User: Which surface of this Bacillota acyltransferase does the 67-residue minibinder cover?

Target: EPYLISFGNNVHIASGVTFVNHDVTAYMFQNMDNKKYKMRYGEIKIGDNVFVGTNSTILYDVKIGNNVIIGAGSLVNKSIPDGVIVGGVPCKIIGKFDDYKKRIEFIDNM

Starting binder: EVIIKLSFPLYAPKKGILFAEIKGRIIEVTKDESGLYVVRDFDDDSLLDEFDTLEDALEYLNELANQ

Advisor: It covers a run of short strands and loops near the target's N-terminus. Binder strand 1 pairs with the backbone of target G16, V17 and F19, and strand 2 with target N10, V11 and I13. All structures and binding effects here are computed, not measured.

User: What do the binder substitutions E1->S and A12->V do? E1's backbone hydrogen-bonds to target H22, and A12 touches target F7.

Advisor: This mutant is a better predicted binder and becomes the working design. S1 makes little contact, while V12 reaches target V11 as well as F7. Valine probably fills that hydrophobic spot better, though either substitution could contribute.

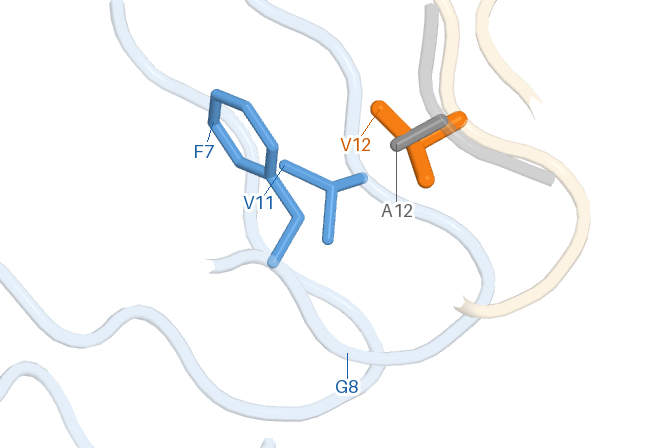
A12->V near target F7 and V11, with the old side chain gray, the new one orange and target residues blue. Only one of the repeated predictions is pictured each time, with dashes for its possible hydrogen bonds; the description keeps to bonds found in a majority of the models.

User: What about adding K5->R, P9->D and L18->F? K5 lies against target G16 and T18, P9 only grazes the target, and L18 meets target F7.

Advisor: The mutant is superior by the score, so all three carry forward. R5 adds a hydrogen bond to target N55, D9 bonds to target H12 and the S15 backbone, and F18 stays against F7. The new polar contacts plausibly help, but no substitution is isolated.

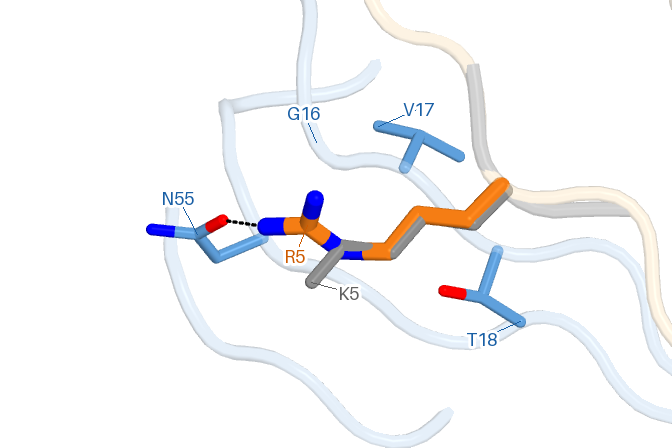
K5->R near target G16, T18 and N55.

User: And L6->Q, D9->S and V12->I? L6 rests on target I13 and F19, D9 bonds to target H12 and S15, and V12 touches target F7 and V11.

Advisor: They are expected to reduce affinity greatly. I12 keeps valine's contacts, but Q6 retains only backbone pairing and S9 loses the hydrogen bonds. Both losses probably matter.

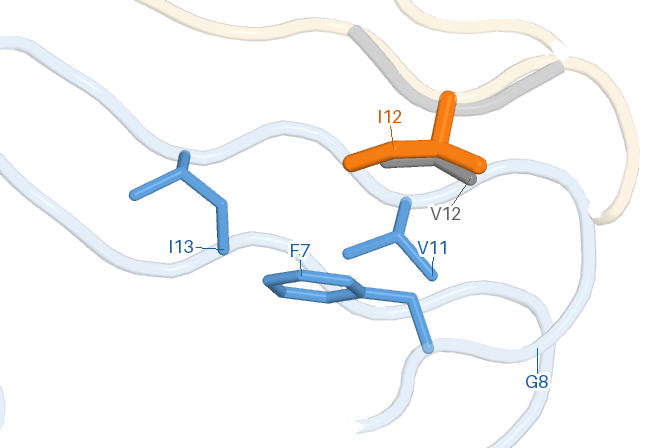
V12->I near target F7, V11 and I13.

User: How do I4->A and E55->R fare? I4 pairs with target F19 through its backbone, and E55 bonds to the backbone of target I5.

Advisor: Together they are predicted to be deleterious. A4 keeps the pairing, while R55 finds no lasting partner. Alanine's weaker preference for strands may contribute, as may the charge reversal.

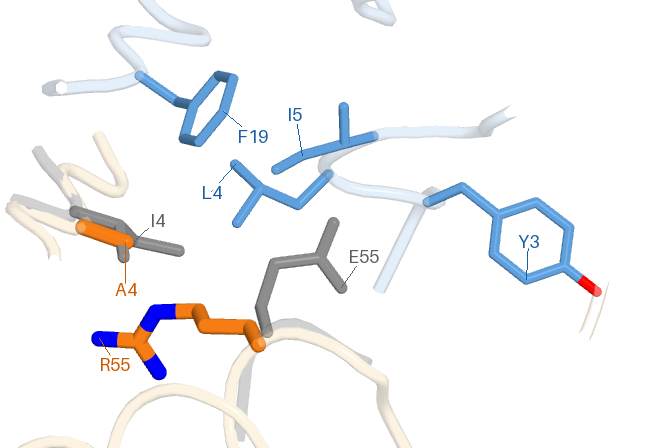
I4->A and E55->R near target Y3, L4, I5 and F19.

User: Suppose E55->R comes with L6->K and L10->I. L6 contacts target I13 and F19, and L10 target F7 and I13.

Advisor: That mutant is a far poorer predicted binder. I10 keeps leucine's partners, and R55 now touches target I5 and N21. K6 lies along target I13, V17 and F19 and bonds to nearby backbone, but placing a charge in that hydrophobic patch is probably costly.

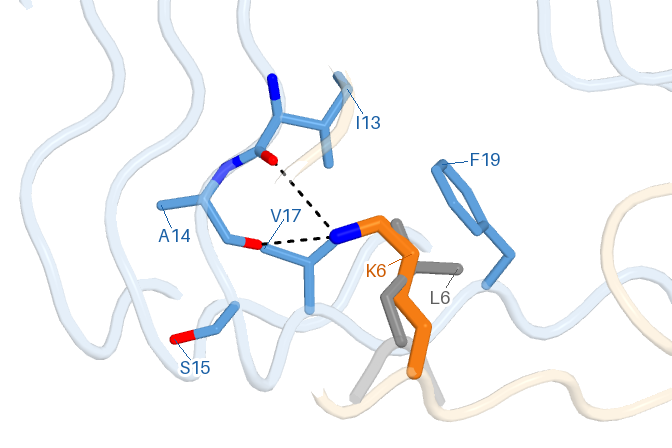
L6->K near target I13, A14, V17 and F19.

User: What happens with L10->F and Y11->W? L10 sits against target F7 and I13, and Y11 against target H12.

Advisor: The result is inferior by the score. Both keep their partners, but binder D9 loses contact with target H12 and A14. The larger rings may displace its loop.

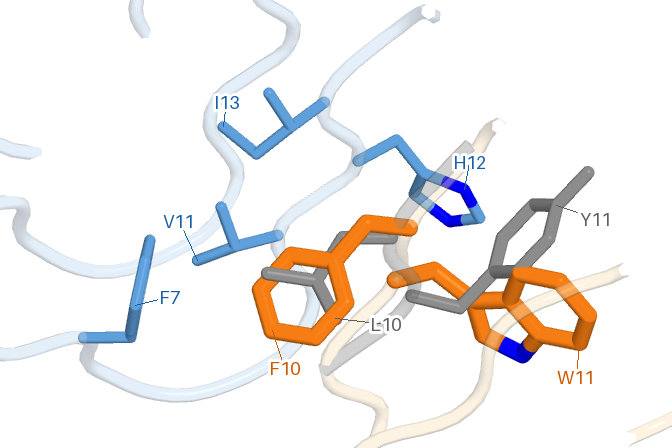
L10->F and Y11->W near target F7, H12 and I13.

User: And R5->Q with F8->W? R5 touches target G16 and T18 and bonds to target N55, while F8 only skims target I13 to S15.

Advisor: Predicted affinity falls. W8 remains peripheral, and Q5 bonds to T18 but gives up G16 and N55. Glutamine may be too short to span the site.

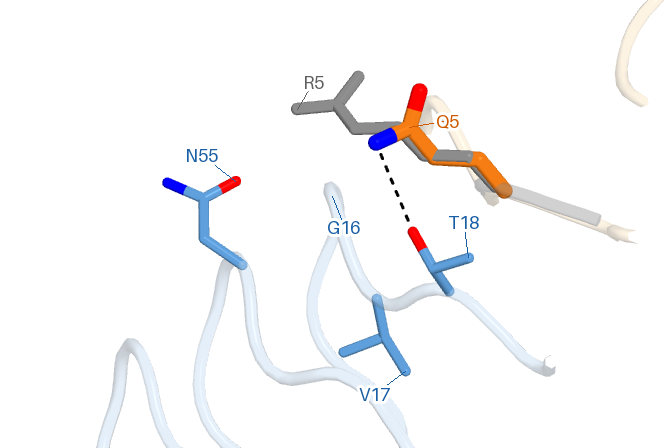
R5->Q near target G16, T18 and N55.

User: What of I3->Y and I4->L? I3 touches target V20, and I4 pairs with the target F19 backbone.

Advisor: They are expected to enhance affinity, and both join the working design. Binder Y3 covers target T18 as well as V20, while binder L4 keeps the pairing. The broader aromatic surface is a likely reason, though leucine may share the credit.

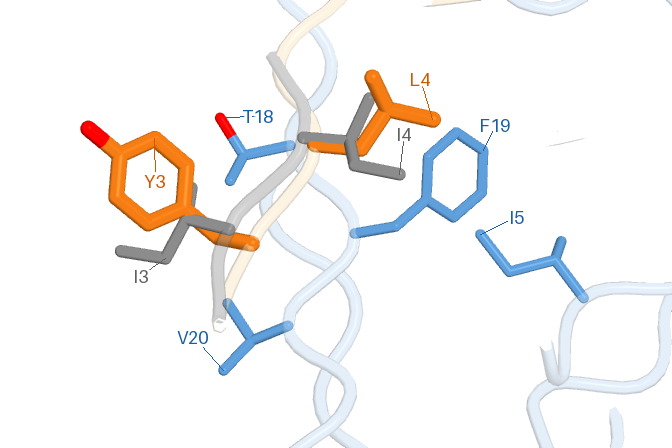
I3->Y and I4->L near target T18, F19 and V20.

User: How about binder L4->M, F8->T and L54->F? L4 pairs with target F19, F8 has little contact, and L54 touches target F7.

Advisor: The combination is predicted to be strongly deleterious. M4 and T8 show no contact changes, and F54 adds target Y3. However, binder L10 loses target F7 and I13, and R5 loses target T18, suggesting that the strands sit differently.

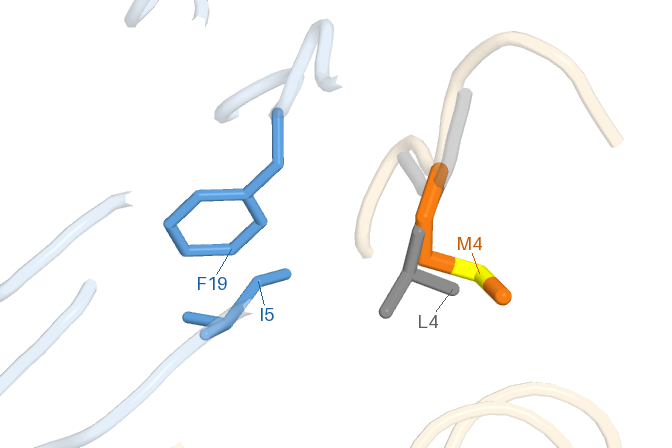
L4->M near target I5 and F19.

User: What do F8->K and D9->E do? F8 brushes the target's A14 and S15 loop, while D9 bonds to target H12 and S15.

Advisor: This mutant is far inferior by the score. Its placement on the target is too uncertain for contacts to explain why.

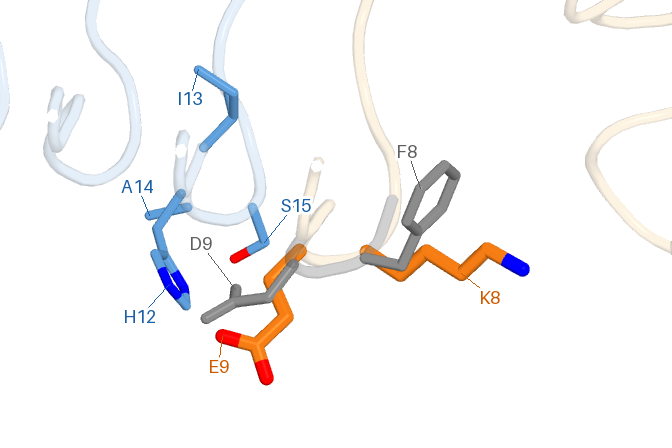
D9->E and F8->K near target H12, A14 and S15.

User: And K15->V with E55->V? K15's backbone bonds to target N9, while E55 touches target Y3 and bonds to the backbone of target L4 and I5.

Advisor: The pair is predicted to be about neutral, so the working design stays. V15 keeps the N9 bond and adds target G8, while V55 loses nearly all contact. Either these contacts matter little, or gain and loss cancel.

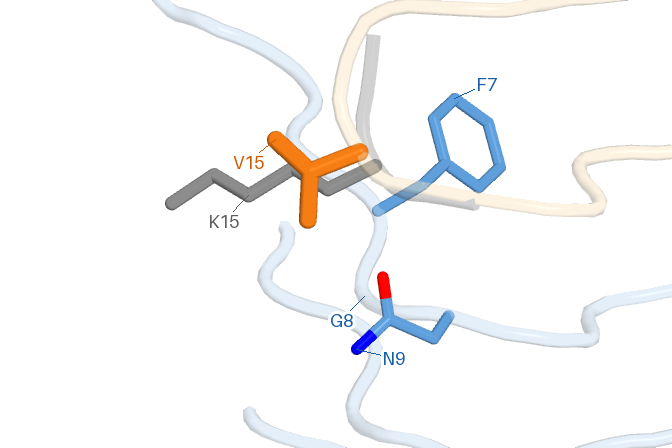
K15->V near target G8 and N9.

User: What about L6->F and F18->A? L6 lies on target I13 and F19, and F18 on target F7.

Advisor: They give a poorer predicted binder. F6 adds target V17, but A18 no longer reaches F7, and binder L10 loses target I13. Uncovering F7 or crowding I13 could be responsible.

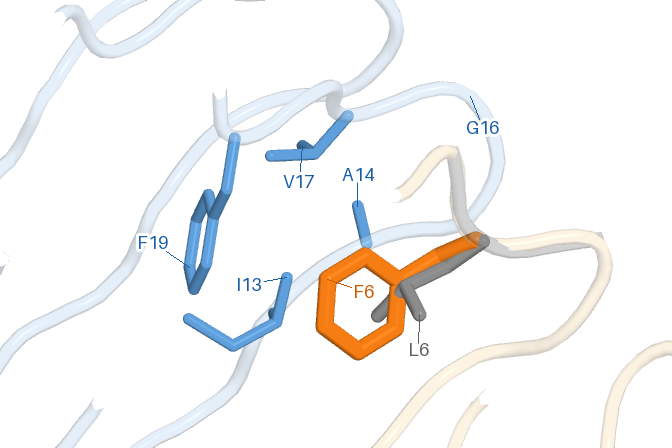
L6->F near target I13, V17 and F19.

User: How do binder Y3->F and L6->E compare? Y3 covers target T18 and V20, and L6 target I13 and F19.

Advisor: A large drop in affinity is expected. F3 preserves tyrosine's contacts, whereas E6 keeps only backbone pairing. The likelier cause is the carboxylate, which suits a hydrophobic patch poorly.

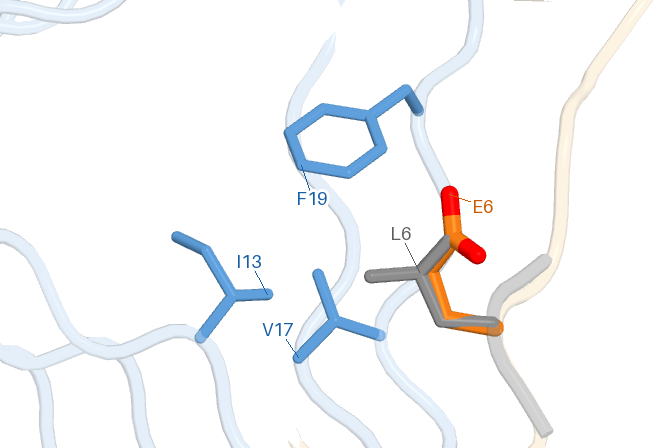
L6->E near target I13, V17 and F19.

User: And R5->F with V12->A? R5 reaches target G16, T18 and N55, and V12 target F7 and V11.

Advisor: By the score, this mutant is much inferior. F5 touches only G16, and A12 keeps just its backbone bonds. Both losses probably count, despite new contacts from binder L4 and Y11.

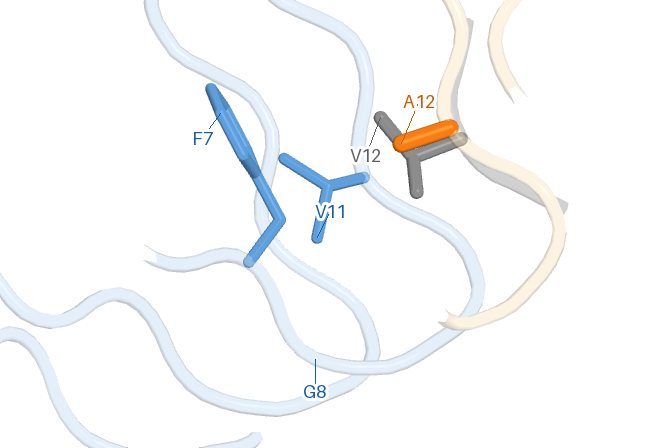
V12->A near target F7 and V11.

User: What happens with R5->I and K15->D? R5 spans target G16, T18 and N55, and K15's backbone bonds to target N9.

Advisor: They are predicted to be highly deleterious. Isoleucine keeps G16 and T18 but cannot bond to N55. D15 loses the N9 bond, and binder E55 loses its bonds to the target backbone. These losses may add up.

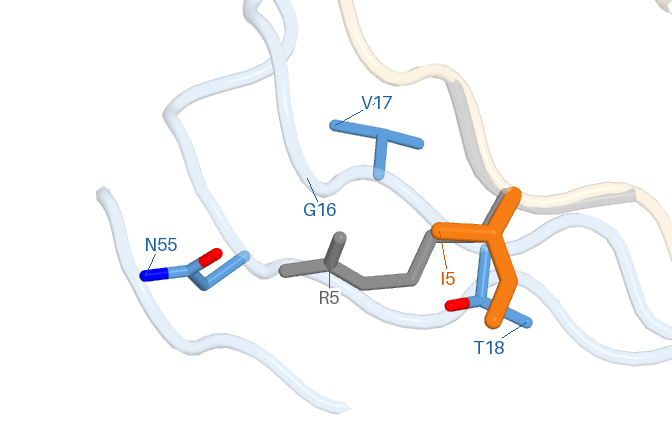
R5->I near target G16, T18 and N55.

User: What about F8->A and L10->I? F8 lies at the edge of the interface, and L10 against target F7 and I13.

Advisor: This mutant is a poorer predicted binder. A8 stays peripheral, and I10 keeps only its backbone pairing. Isoleucine retains its side-chain contacts in the earlier mutant, so its shape alone is an incomplete explanation. F8 may help support the binder's loop.

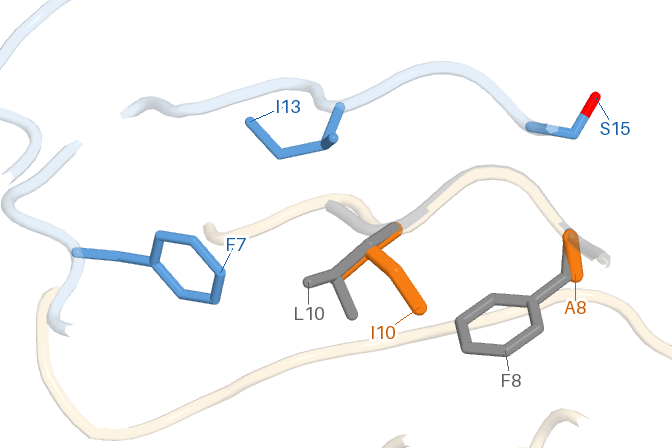
L10->I and F8->A near target F7, I13 and S15.

User: Which design is best overall, and what does this target want?

Advisor: The best carries E1->S, I3->Y, I4->L, K5->R, P9->D, A12->V and L18->F. It is far superior to the start by the score, with a confidently predicted interface.

Final binder: SVYLRLSFDLYVPKKGIFFAEIKGRIIEVTKDESGLYVVRDFDDDSLLDEFDTLEDALEYLNELANQ

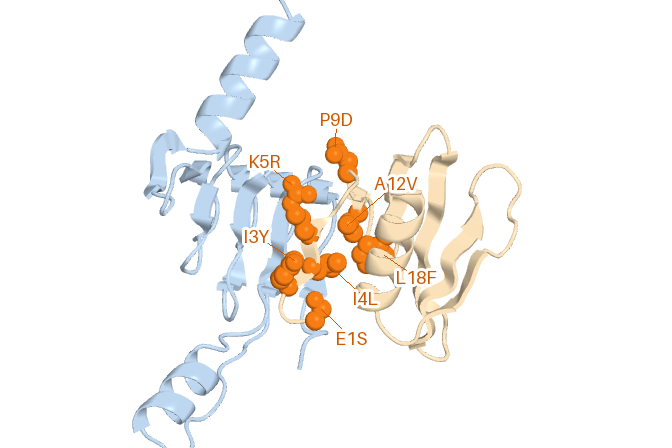
The final complex, with the target pale blue, the binder pale orange and side chains that differ from the start as orange spheres.

The predictions favor two binder strands paired with the target backbone and hydrophobic side chains over target F7, V11, I13 and F19: leucine at binder positions 6 and 10, valine at 12 and phenylalanine at 18. Around these, they favor tyrosine at 3 over target T18 and V20, arginine at 5 reaching target N55, and aspartate at 9 bonding to target H12 and S15. Binder positions 15 and 55 appear to tolerate valine together.

They disfavor polar or charged side chains at 6, exchanging R5 for glutamine or a hydrophobic residue, and extra bulk at 10 and 11. Every mutant replacing binder F8 also ranks lower, despite its slight contact. Since substitutions always come in groups, these preferences for single positions remain inferences.